# Reading a minibinder interface on a nitroreductase

How can a small protein cover a nonpolar patch while accommodating the charged side chains around it? That is the problem posed by this site on a nitroreductase from Spirochaetales, where two helical stretches and nearby loops mix alanine, isoleucine and sulfur-containing residues with acids and bases.

Target sequence: MMQVDHKAHVILSAMERRYACKRFNPTQKIAAQDLDLILEAGRLAPSSFGLEHWHFFVSREQAMLNCFYEACFSQENIRTCAALITIAVRTAPAYHPESDFVRSRAERFPGGYPVFIEEYRSYWEFLTQSGAVEAWARSQGYIAAANMMTMAASLGIDSCAIEGYKEEAVLAILDLPRRDWRISLLLPLGYRDEPIREKIRMPKESIITGYQ

Starting binder, 94 residues: MSFYEAIGGNSEIDNTPEGVVKRIFYSVAKRYAEAEEIDEEIVEYVIEVLDFLIRVKEISEELREFLKEKKEQVKNGEDSEKIVQDFIDKYINN

Predicted complex (target, then binder):
């Protein structure tokens, strides 16, 4: 009981502890080892077709954070955080089956590019026909962010997923050409400077079907 | 030429609010000037960037007024190369 409960308890406690932190203590910095673990959790996240759509930009200098603050509708957690992770993805042409982006990733898998493309091309065509390529790519960043937030919480580090940003401003701050890049979301990390809030969730039975 | 190269690589200038805003403006203005075609999307992009830069509270009023002037010039269809050159003349070559 205790050994099994300890493993599940560590993970569940991180999930229970994590909440959308609105204010950090700007004087508390994240140790390099802890930030490394958080970034590694993002890197190890699953992605559609294993394409690893994301790129993580780390911003820690106050002048940069103040610019992000203006780009993020004056959300206090942006300028008070210890580190801001911007999760970026590419524009639709990068996900074309014959792109350098896809080839370089596909060749890592068993059977290489020829085997990978047997299934991927049809999926890409489906996404293209529905205009969904970039929405699909942005959604992958949320998977990496969830891994990062869980890892951060297990280390006692608070976070908040930020969807309220002016994309053009964020791209400009990071010097990213809008022709090539899109933003998935921003993830400020730090140590809270506010009371912790209780987790609010729907009852299990309202969101789970076929399981008793 | 990057902003870093234009200011002789002085990272201390770059780390101030004034320096960061200047760097962002220079990068965006250069891309604007280098665009093969200037369409409504590019103009809207540049204006949106200028709007957020103007709001950064920790920059000088001189820089803020410069940015406001450039925003109006972009809206009025002023030559994109002039937008970049005005910045170079005022903040790099001066």
């Amino acid at each position: 009981m205790m050994q099994v409960d300890h493993k599940a308890h560590v993970i569940l406690s991180a999930m229970e502890r994590r909440y959308a932190c609105k204010r950090f203590n700007p004087t508390q910095k994240i140790a390099a080892q802890d930030l490394d673990l958080i970034l590694e959790a993002g890197r190890l996240a699953p992605s559609s077709f294993g394409l690893e759509h994301w790129h993580f930009f780390v911003s820690r200098e106050q002048a940069m954070l103040n610019c992000f603050y203006e780009a993020c509708f004056s959300q206090e957690n942006i300028r008070t955080c210890a580190a801001l992770i911007t999760i970026a993805v590419r524009t639709a042409p990068a996900y074309h089956p014959e792109s350098d982006f896809v080839r370089s990733r596909a060749e890592r898998f068993p059977g290489g590019y020829p085997v990978f493309i047997e299934e991927y091309r049809s999926y890409w065509e489906f996404l293209t026909q529905s205009g969904a390529v970039e929405a699909w790519a942005r959604s992958q960043g949320y998977i990496a962010a969830a891994n990062m937030m869980t890892m951060a919480a297990s280390l006692g580090i608070d976070s908040c997923a930020i969807e309220g940003y002016k994309e053009e401003a964020v791209l400009a701050i990071l010097d990213l050409p809008r022709r090539d890049w899109r933003i998935s979301l921003l993830l400020p990390l730090g140590y809270r400077d506010e009371p912790i809030r209780e987790k609010i969730r729907m009852p299990k039975e309202s969101i789970i079907t076929g399981y008793q | 030429m990057s902003f870093y190269e234009a200011i002789g690589g002085n990272s201390e200038i770059d780390n101030t609010p004034e320096g960061v805003v200047k760097r962002i403006f220079y990068s965006v203005a250069k891309r604007y000037a280098e665009a093969e075609e200037i369409d409504e999307e590019i103009v809207e992009y540049v204006i949106e960037v200028l709007d957020f830069l103007i709001r950064v509270k920790e920059i000088s009023e001189e820089l803020r007024e410069f940015l406001k002037e450039k925003k109006e010039q972009v809206k009025n269809g002023e030559d994109s190369e002039k937008i970049v050159q005005d910045f170079i003349d005022k903040y790099i070559n001066n």

Every structure and outcome here reflects a computed view of the interface, not a laboratory measurement. Each step mutates the template, meaning the best design so far, and is compared with it.

## Step 1: Glu48→Tyr

What is Glu48→Tyr likely to do to binding?

Prediction: Likely diminish it. In the template, Glu48 on the binder's fourth helix rests against the target's Glu168. With tyrosine, the binder cannot be placed with confidence, perhaps because the ring needs more room than this spot offers. The template stays as it is.

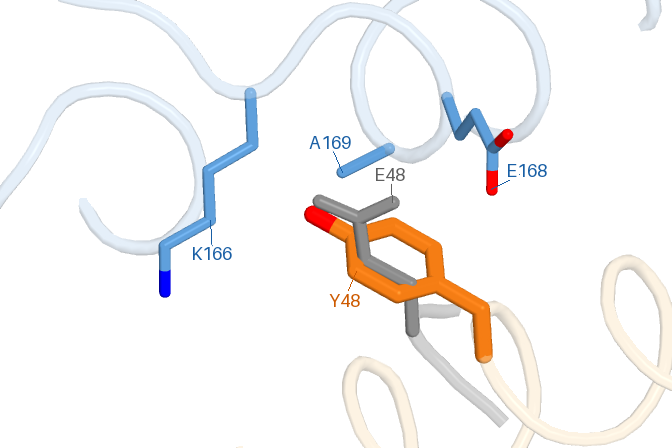
Glu48→Tyr near the target's Lys166, Glu168 and Ala169, with the old side chain in gray, the new one in orange and target residues in blue. These views use one predicted model apiece and draw its polar contacts as dashes; the text follows the consensus of the predictions, so the two can differ.

## Step 2: Glu48→Ala

Could Glu48→Ala give the binder a tighter hold on the target?

Prediction: Yes, a tighter hold. Alanine still meets the target's Glu168, without setting one acid against another. Elsewhere, binder Val20 gains contact with target Cys67, and binder Phe52 with Cys67 and Ala71, while binder Pro17 and Ile24 let go of target Ala63 and Cys67, respectively. Tyrosine also removes the charge, so alanine's small size probably matters. Ala48 is carried forward.

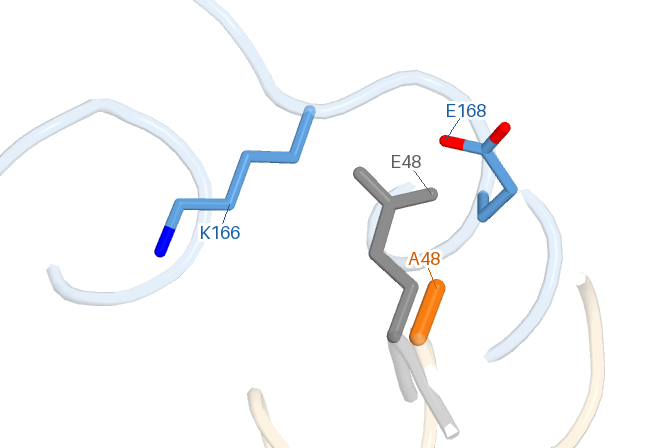
Glu48→Ala beside the target's Lys166 and Glu168.

## Step 3: Asp14→Leu

Does Asp14→Leu push the binder's affinity up or down?

Prediction: Up. Asp14, on the binder's second helix, only grazes the target's Ala63, and leucine just brushes Glu61 and Ala63. Farther away, binder Arg23 gains a hydrogen bond to the backbone of target Ile173, and binder Val56 loses contact with target Cys67. The local contacts do not explain the gain. Leu14 joins the template.

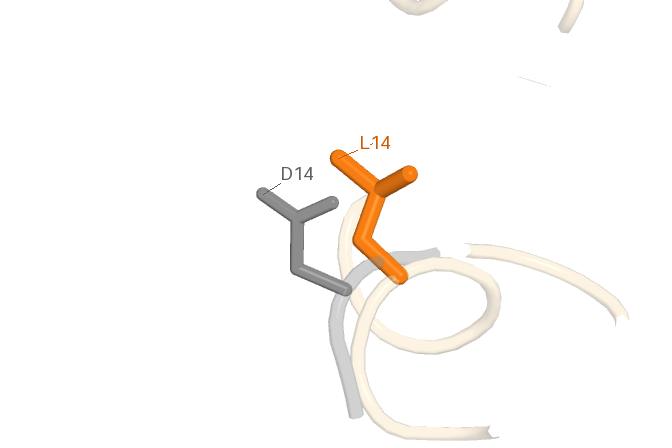
Asp14→Leu, with no target residue close enough to be drawn.

## Step 4: Val56→Arg

Is Val56→Arg a help, a hindrance or neither for binding?

Prediction: A major hindrance. Val56 sits in a binder loop and leans on the target's Glu70. Arginine might seem a natural partner for that acid, yet the variant has no reliable modelled position on the target. A long, charged chain may fit poorly where compact valine sits. Val56 stays.

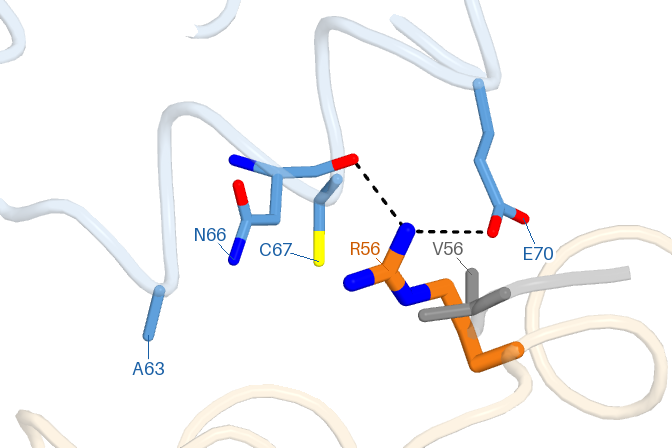
Val56→Arg among the target's Ala63, Asn66, Cys67 and Glu70.

## Step 5: Arg31→Pro

Is binding worse or better with Arg31→Pro?

Prediction: Worse. Arg31, on the binder's third helix, forms a salt bridge with the target's Asp175 and lies against Pro177. Proline keeps no lasting contact. Losing the charge pair is a likely cost, and proline, which lacks a backbone amide hydrogen, may also disturb the helix. The template is unchanged.

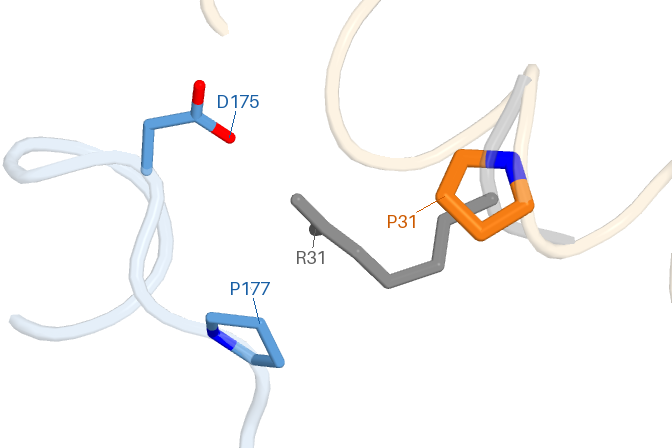
Arg31→Pro opposite the target's Asp175 and Pro177.

## Step 6: Arg31→Val

Is the Arg31→Val variant better, worse or the same as the template for binding?

Prediction: Worse. Valine likewise gives up the contacts with target Asp175 and Pro177. Binder Pro17 and Val56 pick up target Ala63 and Cys67, respectively, while binder Val20 loses Ala63 and binder Ala48 loses target Glu168. Since valine preserves backbone hydrogen bonding, the missing reach and charge of arginine look like the shared cause. Arg31 stays.

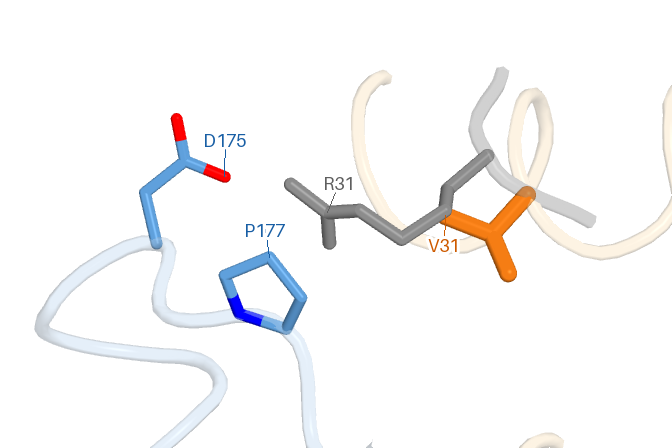
Arg31→Val opposite the target's Asp175 and Pro177.

## Step 7: Lys57→Val

What is Lys57→Val likely to do to binding?

Prediction: Likely weaken it. Lys57, in a binder loop, has only a glancing contact with the target's Glu70, and valine has no consistent contact at all. Opposite charges attract even without close packing, which may be what lysine contributes. The template keeps it.

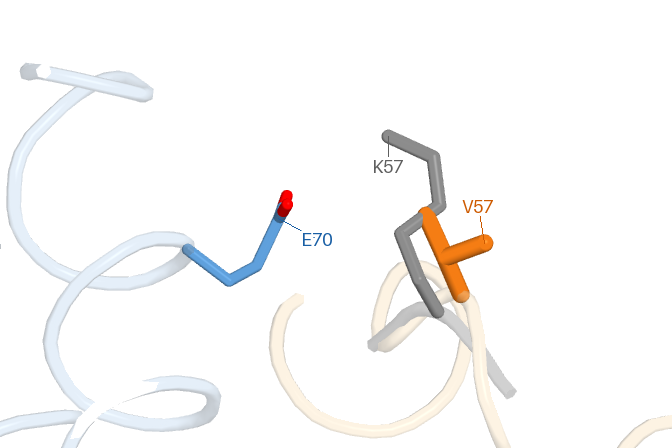
Lys57→Val near the target's Glu70.

## Step 8: Arg23→Asn and Phe52→Trp

Could Arg23→Asn with Phe52→Trp tighten the binder's hold?

Prediction: No, a far looser hold. In the template, Arg23 on the third helix donates a hydrogen bond to the backbone of target Ile173. Phe52, on the binder's fourth helix, nestles among target Cys67, Glu70, Ala71, Ala169 and Ile173. The double mutant yields no trustworthy complex. Asparagine may be too short or tryptophan too large, but this step cannot separate the two. Neither is kept.

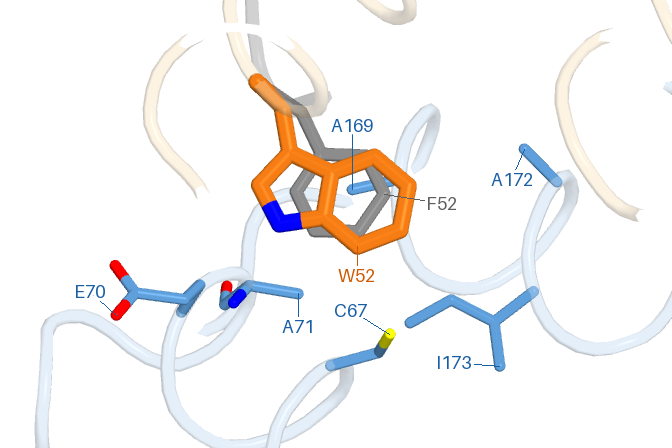
Phe52→Trp among the target's Cys67, Glu70, Ala71, Ala169, Ala172 and Ile173.

## Step 9: Pro17→Phe and Ile24→Leu

Do Pro17→Phe and Ile24→Leu together move affinity up or down?

Prediction: Sharply down. Both lie on the binder's third helix, where Pro17 skims the target's Ala63 and Ile24 presses against its Ala172 and Ile173. With both changed, the binder's placement becomes uncertain. Added bulk at position 17 or altered branching at 24 could spoil the fit, and neither can be singled out. Both mutations are dropped.

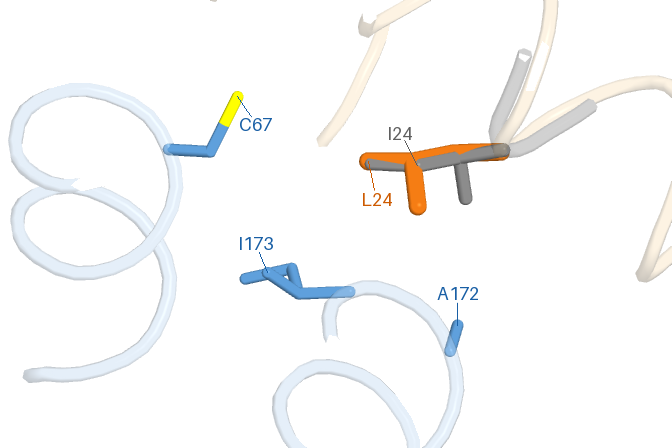
Ile24→Leu beside the target's Cys67, Ala172 and Ile173.

## Step 10: Ala33→Val

What is the verdict on Ala33→Val: a help, a hindrance or neither?

Prediction: Neither, really. At this position on the binder's third helix, neither residue makes a lasting contact with the target. Binder Pro17 gains contact with target Ala63, and binder Arg31 a hydrogen bond to the backbone of target Asp175, without a clear benefit. The template keeps Ala33.

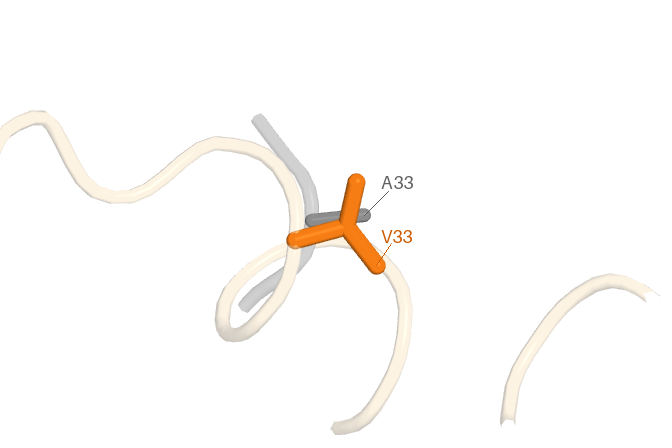
Ala33→Val, with no target residue near enough to be drawn.

## Step 11: Phe52→Trp

Is binding worse or better with Phe52→Trp alone?

Prediction: Far worse. The binder's Phe52 spans both helical stretches of the target site, touching Cys67, Glu70 and Ala71 on one and Ala169 and Ile173 on the other. Tryptophan leaves no dependable binding arrangement, suggesting that its double ring overfills the space. This mutation is enough to account for step 8, though the effect of Arg23→Asn remains unknown. Phe52 stays.

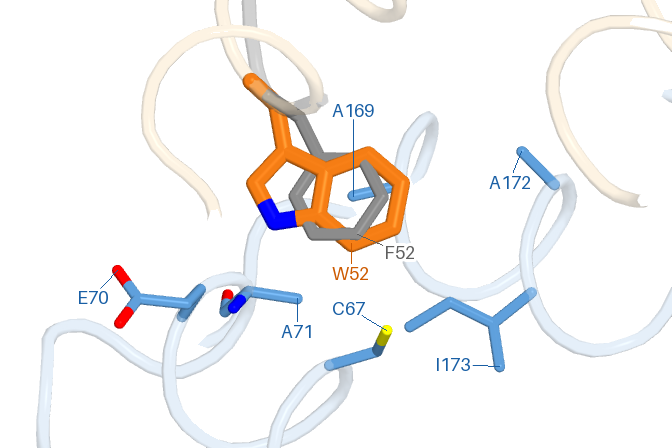
Phe52→Trp with the target's Cys67, Glu70, Ala71, Ala169, Ala172 and Ile173.

## Step 12: Ser27→Asn

Does the Ser27→Asn variant bind better than the template, worse or the same?

Prediction: Better. Ser27, on the binder's third helix, scarcely reaches the target's Asp175, whereas asparagine settles against it. The longer side chain probably closes a gap while remaining polar enough to suit an acidic neighbor. Asn27 is carried forward.

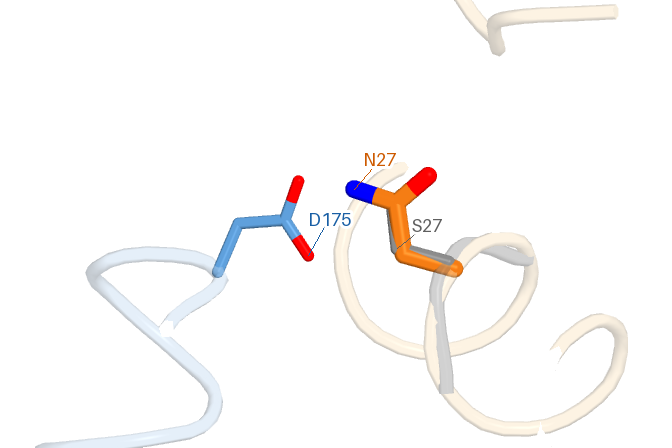
Ser27→Asn next to the target's Asp175.

## Step 13: Ile24→Met

What is Ile24→Met likely to do to binding?

Prediction: Likely diminish it greatly. The binder's Ile24 covers the target's Ala172 and Ile173, and with methionine no convincing complex emerges. Both residues are nonpolar, so shape seems to matter: isoleucine branches close to the backbone, while methionine is long and flexible. Leucine in step 9 also lacks that early branch, though it is not tested alone. Ile24 stays.

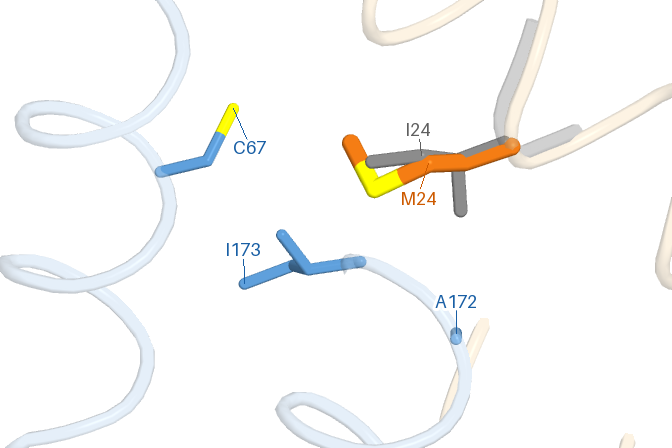
Ile24→Met beside the target's Cys67, Ala172 and Ile173.

## Step 14: Arg31→Leu and Arg55→Met

Could Arg31→Leu with Arg55→Met give a tighter hold?

Prediction: No, a looser hold. Binder Leu31 loses the salt bridge and backbone hydrogen bond to target Asp175, along with the contact with Pro177. On the binder's fourth helix, Met55 removes a positive charge near target Lys166 but only brushes Glu70, where arginine rests. Binder Asn27 trades packing for a hydrogen bond with Asp175, and binder Glu58 meets target Asn66. The loss resembles the other Arg31 replacements, although the share due to Met55 is unknown. Neither mutation is kept.

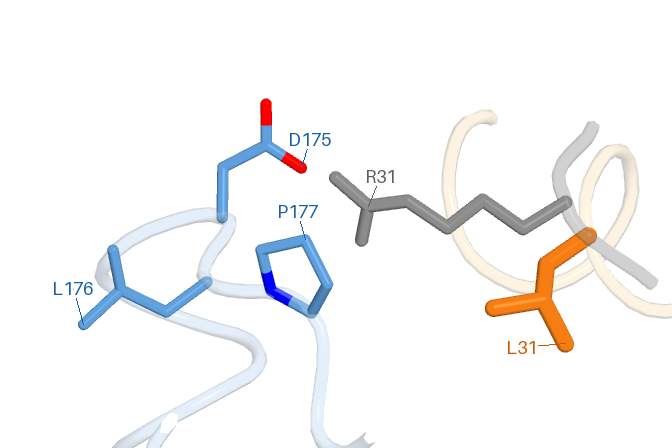
Arg31→Leu facing the target's Asp175, Leu176 and Pro177.

## Step 15: Glu41→Asp

Does Glu41→Asp push affinity up or down?

Prediction: Neither direction, it seems. Glu41, on the binder's fourth helix, forms a salt bridge with the target's Arg178, which the shorter aspartate hardly reaches. A new salt bridge between binder Arg55 and target Glu70 may compensate, or the original pair may matter little. The template retains Glu41.

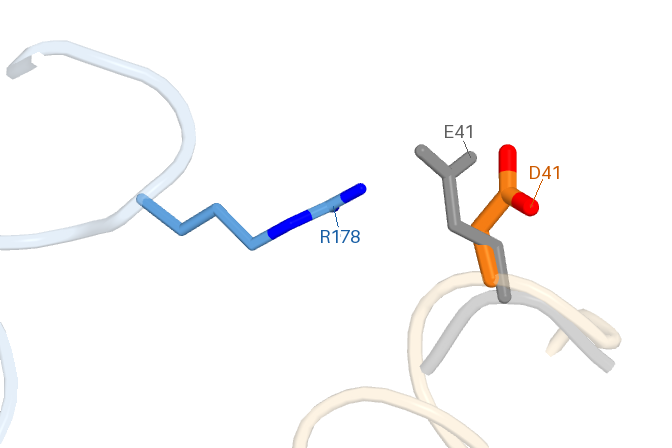
Glu41→Asp near the target's Arg178.

## Step 16: Asn15→Lys and Tyr45→Phe

Is Asn15→Lys with Tyr45→Phe a help, a hindrance or neither?

Prediction: A help. On the binder's second helix, Lys15 grazes the target's Glu61 and Ala63 much as asparagine does. On the fourth, Phe45 keeps tyrosine's contacts with target Glu168 and Arg178 and adds Leu171. Shedding the hydroxyl may let the ring settle against that nonpolar side chain, but the credit belongs to the pair. Both enter the template.

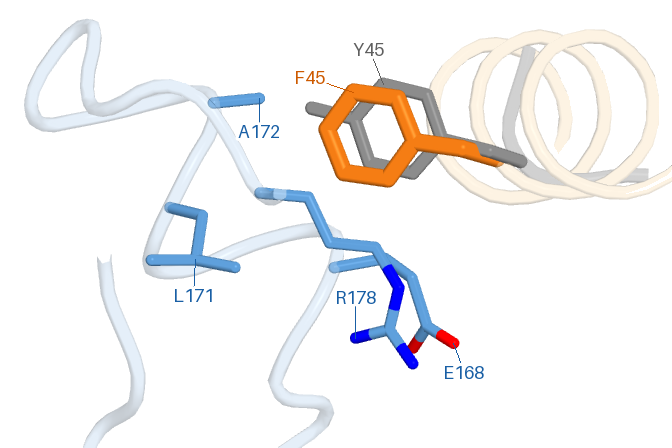
Tyr45→Phe among the target's Glu168, Leu171, Ala172 and Arg178.

## Step 17: Glu58→Ser

Is binding worse or better with Glu58→Ser?

Prediction: Neither; about unchanged. Glu58, in a binder loop, lightly touches the target's Asn66, and serine has no regular partner. Binder Lys15 meanwhile comes to rest on target Glu61. The lost contact appears to contribute little, and the template keeps Glu58.

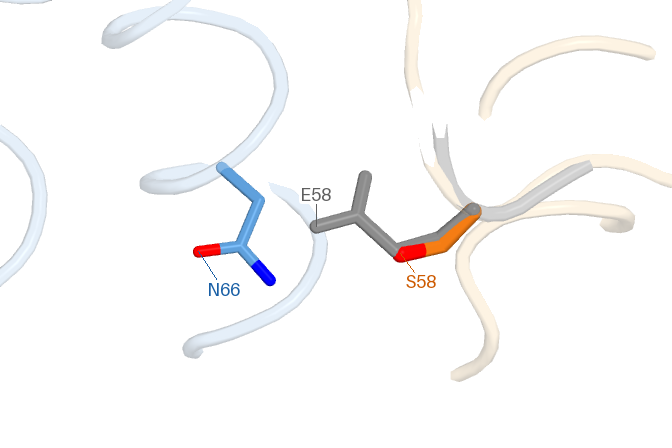
Glu58→Ser near the target's Asn66.

## The best design

The template from step 16 ranks highest, carrying Asp14→Leu, Asn15→Lys, Ser27→Asn, Tyr45→Phe and Glu48→Ala. It is predicted to bind far better than the starting binder, and its interface is modelled with confidence.

Final sequence: MSFYEAIGGNSEILKTPEGVVKRIFYNVAKRYAEAEEIDEEIVEFVIAVLDFLIRVKEISEELREFLKEKKEQVKNGEDSEKIVQDFIDKYINN

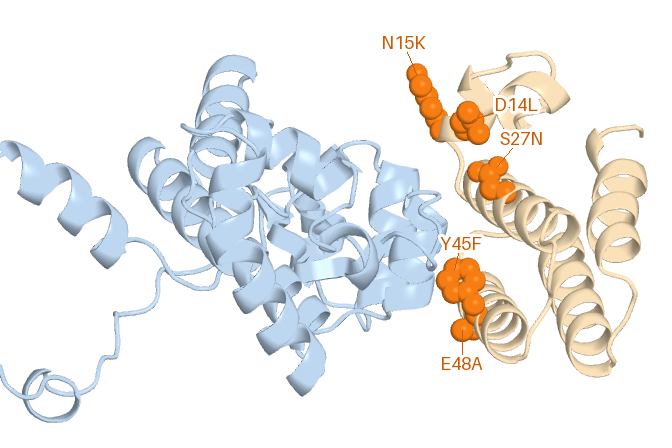
The final complex, with the target in pale blue, the binder in pale orange and the side chains that differ from the start as orange spheres.

## What this target wants from a binder

The predictions favor a closely fitted nonpolar center on the binder's third and fourth helices. Binder Phe52 bridges the target's two helical stretches, and binder Ile24 covers target Ala172 and Ile173. The binder's Val20 and Val49 add packing, though neither is varied here. Near target Glu168, small alanine is preferred at binder position 48, and against target Glu70, compact valine suits position 56.

At the rim, the predictions favor polar partners for the target's acids: Arg31 and Asn27 for Asp175, and Lys57 near Glu70. The binder's Phe45 is favored together with Lys15, and Leu14 helps for unclear reasons.

The changes to avoid are larger side chains at binder positions 48, 52 and 56, methionine at 24, and the loss of the positive residues at 31 and 57. At the center of this site, being nonpolar appears to be insufficient unless the shape also fits.